# Side-chain changes in an antibody Fv modelled against a Prevotellaceae thioredoxin domain-containing protein

Target, a thioredoxin domain-containing protein from Prevotellaceae (possibly a single domain of it): MAKSPYFDETEKERIGFKLKLARKNLPGTQATNISFMQEDGKPHQLSDYRGKKVILYFYDPDCENCHKISAWLDKQTIPAGFSLLRIVADNRLSTIYGLKAMPTIYLLDKENKVILKDCTPEQLMEALRGNENRK

Starting Fv, numbered sequentially along each chain: VH: EVQLVESGGGLVQPGRSLRLSCAASGFTLSNYSTHWVRQAPGKGLEWVSGIRLFRGSAGYADSVKGRFTISRDNAKNSLYLQMNSLRAEDTALYYCAKQGVFYKKPLSYIGVWGQGTMVTVSS VL: DIQMTQSPSSVSASVGDRVTITCRATQGVSDRLAWYQQKPGKAPKLLIYAASNLQSGVPSRFSGSGSGTDFTLTISSLQPEDFATYYCQQKNFGSITFGGGTKVEIK

Predicted complex (target, then binder):
């Protein structure tokens, strides 16, 4: 098969899509505002959570690792200066945030700028402990 | 109001194909995992296929794998089931179903069902 | 595949009776189990999710219990409108599996 425009175009499109995902919500930049549902059954905006640091926890209800991390989060004491937002990562939110895998965790500052992008539970806990020590 | 309306059922001969449609209203289909579940006359419920929420990956029951294809059209807010190489044992009422979520925990259950569309595979 | 064995396959009971339906999984499913009611000619209706949580609008005479492999649906005082077939359903992280159903007949 000679190289065809379709194979070249498909590879270029795939690389371009990966680059766009990598550039979204980089540390130090303003996190993209999103609308999402919370346990009160009402829509919320991320911008409404300015004033506290924000833990964004994107998850898929059908993901085994998400069940493990959710159970782990249930056991943690979240410091008073933080809001923990558990957000079901539907197709719309996955596209907006360029989510590659589930679960995905972000840590945001009080102005919704990204501190940690795609962090591990261990990295998150280290950041939470550091904040408590700096009282 | 949330609704699911199935269509496209009918009488077909074995080995032929049929395409079922499910029109969703009151919610955006691509924001939820959605499923096809069937019930043979006088029998119990059997899951057939589903589209997962994240990345829209498809799953199939072993009994239909390789013959059936689930898909969705976000512009039409519709779910589809393409059924190829139909067999007599595929005769059933086919339901379209929306999976629910519980935002504090990753829980899965089917919260909304359509009324079904009947598929009869017979010579 | 996880198989769900539901028993009994049918039960005849009088109004006011306590009815117990069981569902057993071949592998542990934690609390990821739901119960549905289906009346003749109608689509199934969710009663219980996550093994023990009552869906909004479902009468309190319905309750669910269990975890892991063994689950129970209880109707504490059977009413005429409870004539139906009941199904359990699991969803681990693969396919969905339903129990075979239990037909509840009211005398």
């Amino acid at each position: 098969m000679a190289k065809s425009p379709y194979f070249d175009e498909t590879e270029k499109e795939r690389i371009g899509f990966k680059l766009k995902l990598a550039r979204k919500n980089l540390p130090g930049t303003q996190a993209t505002n999103i609308s999402f549902m919370q346990e009160d059954g009402k829509p919320h905006q991320l911008s409404d959570y300015r004033g506290k640091k924000v833990i964004l926890y994107f998850y898929d209800p059908d993901c085994e690792n998400c069940h493990k991390i959710s159970a782990w989060l249930d056991k943690q004491t979240i410091p008073a200066g933080f809001s923990l937002l558990r957000i079901v990562a539907d197709n719309r939110l996955s596209t907006i945030y360029g989510l590659k895998a589930m679960p995905t965790i972000y840590l945001l500052d009080k102005e919704n700028k990204v501190i940690l992008k795609d962090c591990t539970p261990e990295q998150l806990m280290e950041a939470l402990r550091g904040n408590e020590n700096r009282k | 109001e949330v609704q699911l309306v199935e269509s496209g059922g009918g009488l077909v001969q074995p080995g032929r194909s049929l395409r079922l449609s499910c029109a969703a209203s009151g919610f955006t289909l691509s924001n939820y995992s959605t499923h096809w579940v069937r019930q043979a006359p006088g029998k119990g419920l059997e899951w057939v296929s589903g589209i997962r929420l994240f990345r829209g990956s498809a799953g199939y029951a072993d009994s239909v794998k390789g013959r059936f294809t689930i898909s969705r059209d976000n512009a039409k807010n519709s779910l589809y089931l393409q059924m190829n190489s139909l067999r007599a044992e595929d005769t059933a009422l086919y339901y379209c179903a929306k999976q629910g979520v519980f935002y504090k925990k990753p829980l899965s259950y089917i919260g909304v069902w359509g009324q079904g569309t009947m598929v009869t595979v017979s010579s | 595949d996880i198989q769900m064995t539901q028993s009994p396959s049918s039960v005849s009971a009088s109004v006011g009776d306590r009815v117990t339906i069981t569902c057993r999984a071949t592998q542990g499913v934690s609390d990821r189990l739901a119960w549905y009611q289906q009346k003749p000619g109608k689509a199934p209706k969710l009663l219980i999710y996550a093994a023990s949580n009552l869906q909004s609008g479902v009468p309190s005479r319905f309750s669910g219990s269990g975890s892991g492999t063994d689950f129970t649906l209880t109707i504490s005082s059977l009413q005429p409108e409870d004539f139906a077939t009941y199904y359990c359903q699991q969803k681990n992280f693969g396919s969905i599996t339903f129990g075979g159903g239990t037909k509840v007949e009211i005398k």

All structures and outcomes described here were computed, and none was measured in an assay.

## 1. Heavy-chain F54Y

Heavy-chain F54Y decreased predicted affinity relative to the starting design. Phe54, in CDR-H2, had packed against target loop residues Asp60, Lys100, Ala101 and Met102, whereas the variant could not be placed reliably on the target. Tyrosine adds only a hydroxyl, so this site may lack room or a hydrogen-bonding partner for it.

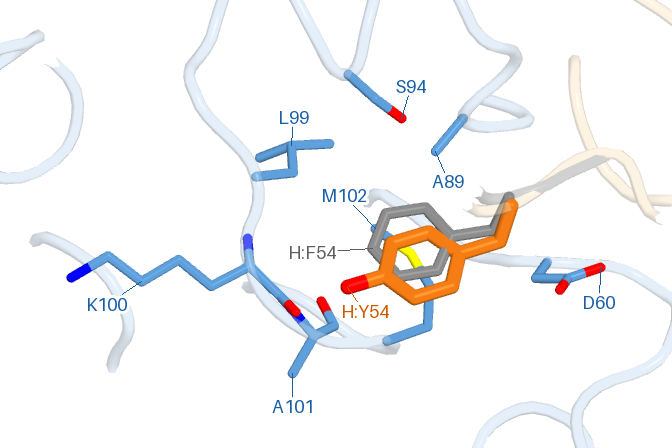
Heavy-chain F54Y laid onto the earlier pose near target Asp60 and Leu99 to Met102, with the old side chain gray, the new one orange and target residues blue. These views use one predicted model apiece and draw its polar contacts as dashes; the text goes by what most predictions agree on, which may be fewer bonds.

## 2. Heavy-chain Y103Q and S108W

The modelled interface deteriorated with heavy-chain Y103Q and S108W, both in CDR-H3. Tyr103 had rested on target strand residues Met37, Gln38 and Val88, with its backbone hydrogen-bonded to Tyr59. Ser108 had only grazed target Pro61 and Asp62. No dependable binding mode emerged, which could reflect the lost aromatic surface, crowding by tryptophan, or both.

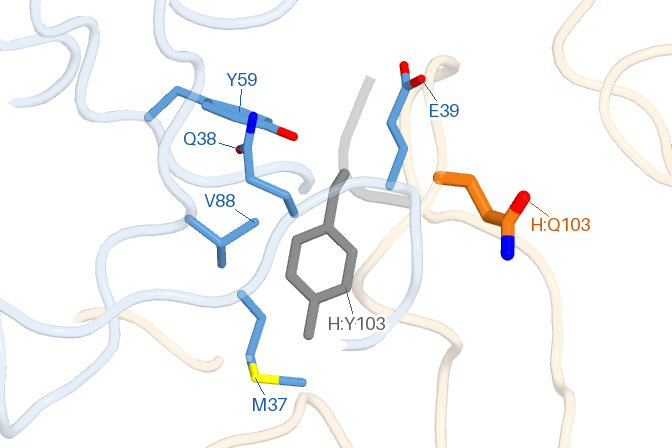
Heavy-chain Y103Q with target Met37, Gln38, Tyr59 and Val88.

## 3. Heavy-chain F54L and light-chain R32G

Combining heavy-chain F54L with light-chain R32G lowered predicted affinity. Leucine kept position 54 hydrophobic but lacked the flat ring, while glycine removed the CDR-L1 side chain that had hydrogen-bonded to His67 in a target helix. The variant's position was uncertain, and the two effects could not be separated.

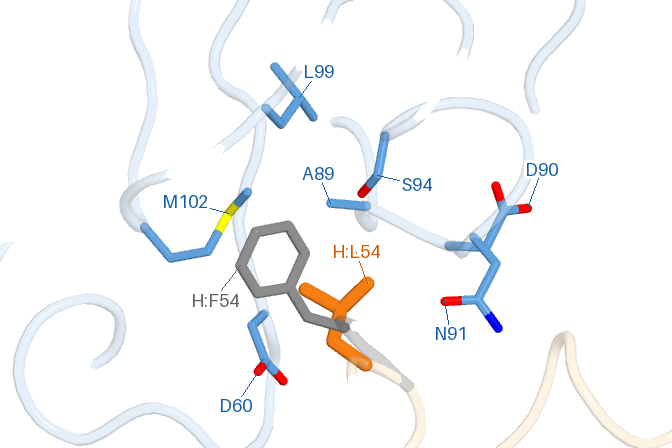
Heavy-chain F54L with target Asp60, Ser94, Leu99 and Met102.

## 4. Heavy-chain L53T and light-chain F93G

Predicted affinity fell with heavy-chain L53T and light-chain F93G. Leu53 of CDR-H2 had lain against target Ala89 and Asp90, and Phe93 of CDR-L3 against Cys63, Glu64 and His67. Both changes removed nonpolar surface, a plausible reason why the model settled on no clear complex.

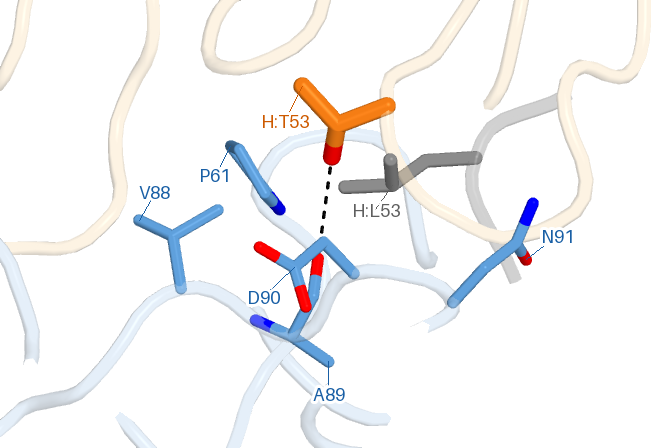
Heavy-chain L53T with target Val88 to Asn91.

## 5. Heavy-chain L53V and F54R

Heavy-chain L53V with F54R gave a poorer modelled interface. Valine shortened the side chain facing target Ala89 and Asp90, and arginine replaced the ring beside Ala101 and Met102 with a flexible, charged group. Although target Asp60 had been close by, no trustworthy pose was found to support a salt bridge.

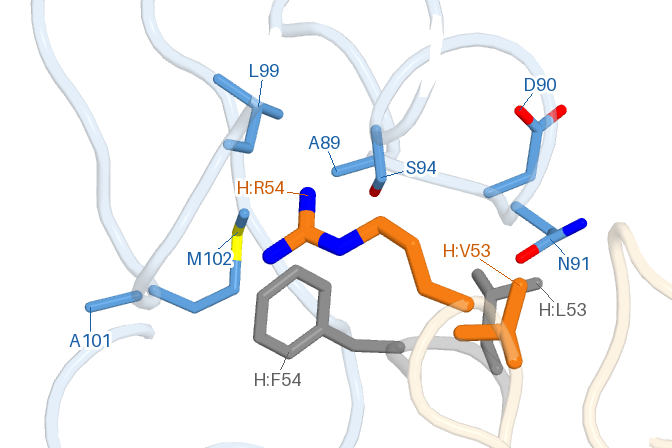
Heavy-chain L53V and F54R superimposed on the earlier pose, with target Ala89, Asp90, Ala101 and Met102.

## 6. Heavy-chain S33Y and F54K

With heavy-chain S33Y and F54K, predicted affinity decreased. Ser33 of CDR-H1 had hydrogen-bonded to target Asp62, and the much longer tyrosine was unlikely to keep that geometry. Lysine meanwhile put a charge where Phe54 had packed. Either change might account for the poorly defined complex.

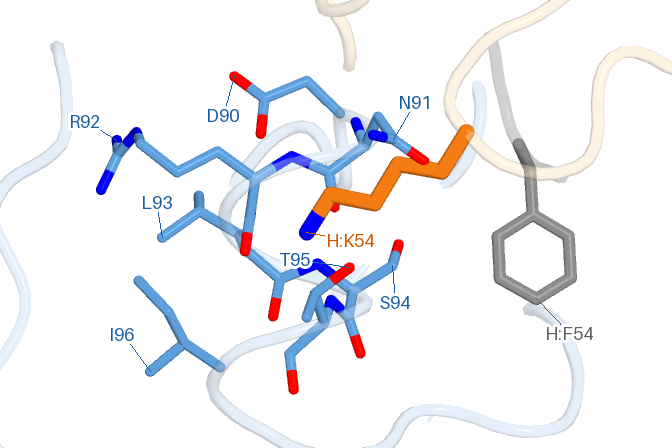
Heavy-chain F54K overlaid on the earlier pose, with target Asp90 to Ile96.

## 7. Heavy-chain S108L and light-chain R32Q

Heavy-chain S108L and light-chain R32Q together worsened the modelled interface. Leucine brought nonpolar bulk next to target Asp62, while glutamine offered less reach than the arginine that had bonded to His67. The new contacts could not be established, leaving both explanations tentative.

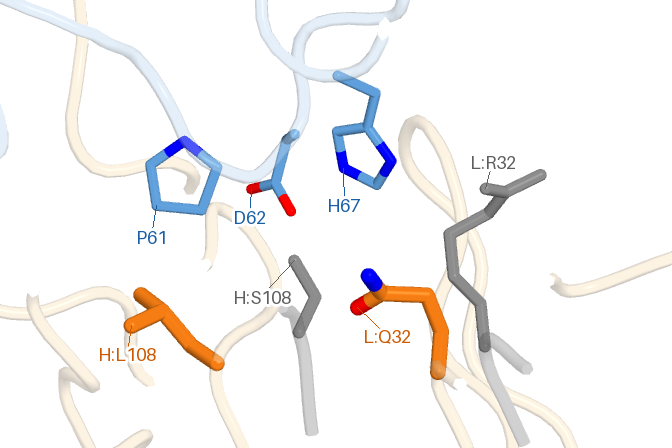
Heavy-chain S108L and light-chain R32Q with target Pro61, Asp62 and His67.

## 8. Light-chain F93Y

Light-chain F93Y left predicted affinity about unchanged. Of the three target residues that Phe93 had contacted, Cys63, Glu64 and His67, tyrosine packed only against Glu64. This fairly polar patch apparently tolerated a hydroxyl, but the starting design remained the best design so far.

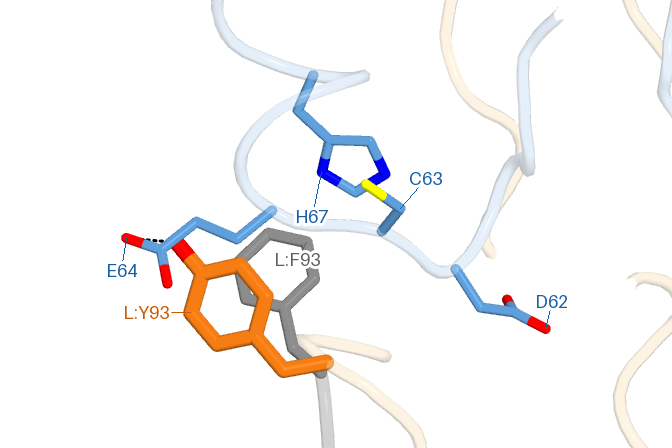
Light-chain F93Y with target Asp62, Cys63, Glu64 and His67.

## 9. Heavy-chain L107Q and S108H

The modelled interface held roughly steady with heavy-chain L107Q and S108H, which were not kept. Both CDR-H3 positions still only brushed target Pro61, and His108 exchanged a marginal contact with Asp62 for one with His67. Heavy-chain Arg52 gained packing on target Asp62. This may have offset the loss of three heavy-chain contacts: Val101 with target Pro61, Tyr103 with Val88, and the Pro106 backbone hydrogen bond to His67.

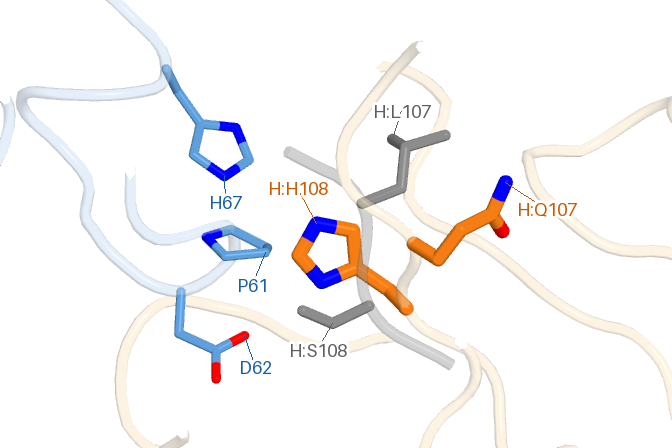
Heavy-chain L107Q and S108H with target Pro61, Asp62 and His67.

## 10. Heavy-chain F54D and R55E

A drop in predicted affinity followed heavy-chain F54D and R55E. The pair removed both the Phe54 ring and the hydrogen bond from Arg55 to the backbone of target Lys100. Two carboxylates near target Asp60 may also have been repelled, though the variant's placement was too uncertain to tell.

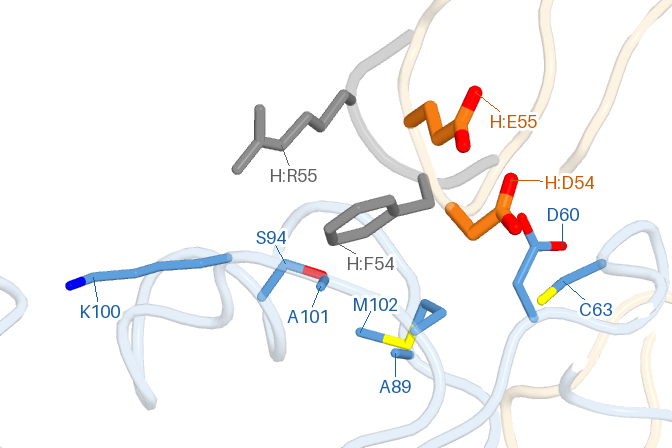
Heavy-chain F54D and R55E set on the earlier pose, with target Asp60 and Lys100 to Met102.

## 11. Heavy-chain F54I and V101W

The modelled interface deteriorated when heavy-chain F54I was paired with V101W, and no convincing arrangement was obtained. Branched isoleucine may have fitted the target's Lys100 to Met102 loop less well than a flat ring. Tryptophan may have been too large for the CDR-H3 site where Val101 had met target Pro61.

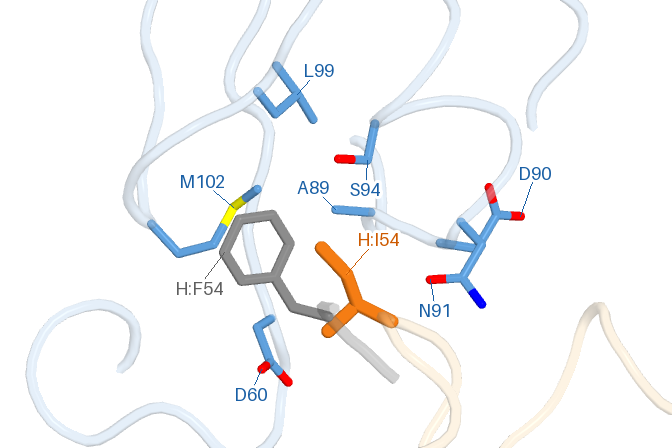
Heavy-chain F54I with target Asp60, Ala89, Leu99 and Met102.

## 12. Heavy-chain L107I and light-chain F93Y

Heavy-chain L107I with light-chain F93Y increased predicted affinity, and this became the best design so far. Ile107, like leucine, made only glancing contact with target Pro61. Tyr93 packed against target Asp62 and Glu64, where Phe93 had covered Cys63, Glu64 and His67.

Since F93Y alone had been neutral, Ile107 probably contributed, alone or jointly with it, although its own contacts did not explain the gain. Its β-branched side chain may have influenced the shape of CDR-H3, whose Ser108 now hydrogen-bonded to target Asp62.

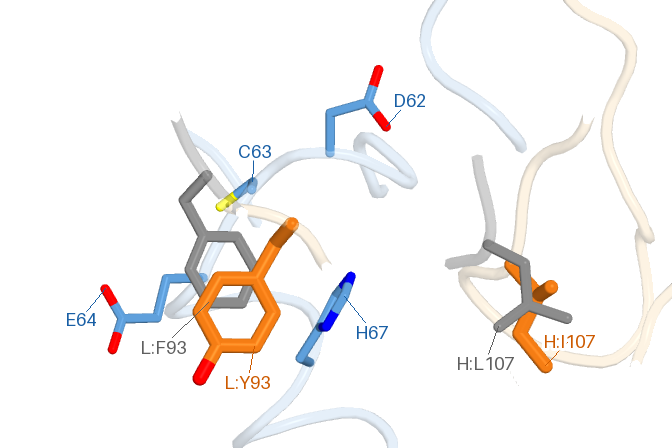
Heavy-chain L107I and light-chain F93Y with target Asp62, Cys63, Glu64 and His67.

## 13. Heavy-chain V101I and S108T

Adding heavy-chain V101I and S108T to design 12 improved the modelled interface, and both were carried forward. Thr108 preserved the hydrogen bond to target Asp62 and also packed against Pro61 and Asp62. Ile101 gave up valine's contact with Pro61 and lightly touched Val88, while light-chain Tyr93 lost its packing on target Glu64. Threonine's combination of hydroxyl and methyl groups plausibly suited this proline and aspartate pair, but neither change was tested alone.

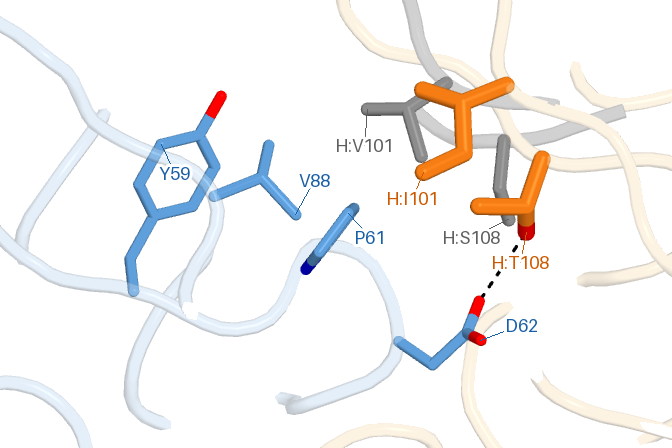
Heavy-chain V101I and S108T with target Tyr59, Pro61, Asp62 and Val88.

## 14. Heavy-chain L53W

Predicted affinity increased over design 13 with heavy-chain L53W, which was retained. Leucine had packed only on target Ala89 and Asp90. Tryptophan kept those contacts, extended to Met102 and the helical residues Asn91 and Ser94, and hydrogen-bonded to Asp60. The indole probably suited this mixed surface by supplying both a broad face and an NH donor.

Neighbouring Phe54 lost its contact with target Ser94. In CDR-H3, Ile101 now packed on target Val88, and Lys104 on Asp40 and Gly41.

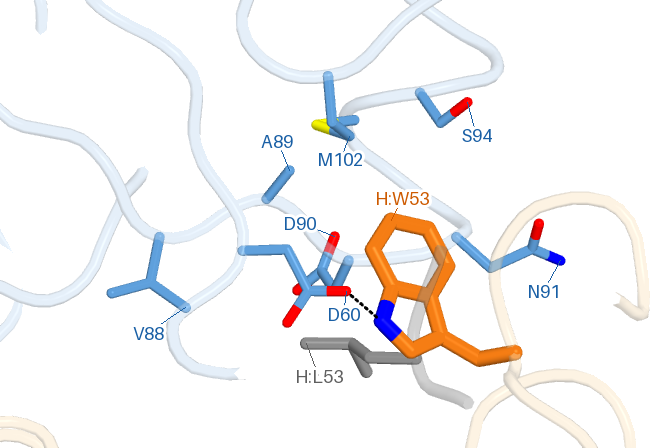
Heavy-chain L53W with target Asp60, Ala89 to Asn91, Ser94 and Met102.

## Final design and target preferences

Design 14 was the best overall, with a confidently modelled interface that was far better than the starting one. It carried heavy-chain L53W, V101I, L107I and S108T, and light-chain F93Y.

Final sequence: VH: EVQLVESGGGLVQPGRSLRLSCAASGFTLSNYSTHWVRQAPGKGLEWVSGIRWFRGSAGYADSVKGRFTISRDNAKNSLYLQMNSLRAEDTALYYCAKQGIFYKKPITYIGVWGQGTMVTVSS VL: DIQMTQSPSSVSASVGDRVTITCRATQGVSDRLAWYQQKPGKAPKLLIYAASNLQSGVPSRFSGSGSGTDFTLTISSLQPEDFATYYCQQKNYGSITFGGGTKVEIK

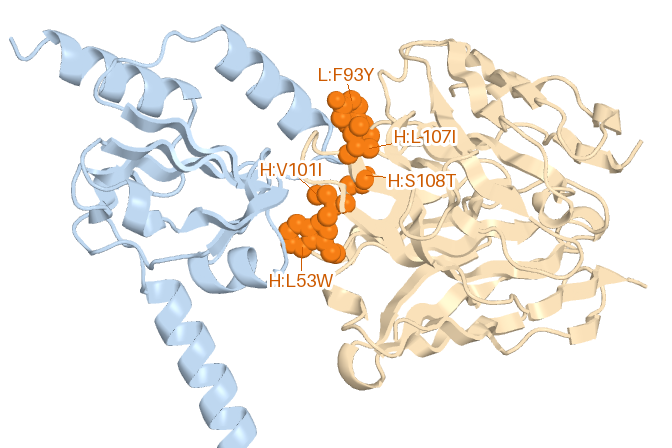
The whole final complex, with the target pale blue, the binder pale orange and side chains that differ from the start as orange spheres.

The predictions favored surrounding the target's acidic Asp60 to Asp62 loop with positive charges and hydrogen-bond donors. Heavy-chain Arg52 formed a salt bridge with Asp60, and light-chain Lys91 formed one with Asp62, which also accepted hydrogen bonds from heavy-chain Gln99 and Thr108.

Beside that loop, they favored two aromatic residues in CDR-H2: tryptophan at 53, the only change to help on its own, and phenylalanine at 54, against target Leu99 to Met102. Heavy-chain Arg55 bonded to the backbone of target Lys100. In CDR-H3, Ile101, Tyr103 and Pro106 supplied nonpolar cover around target Val88, and modest β-branched residues at 101, 107 and 108 accompanied the gains. Light-chain position 93, near target His67, accepted either phenylalanine or tyrosine.

The predictions argued most consistently against replacing heavy-chain Phe54, although only tyrosine was tested alone. Designs also fared worse with smaller residues at heavy-chain 53, tryptophan at 101, leucine or tryptophan at 108, acidic residues at 54 and 55, or loss of heavy-chain Ser33, heavy-chain Tyr103, light-chain Arg32 or the ring at light-chain 93. These all came from paired changes and are therefore weaker warnings.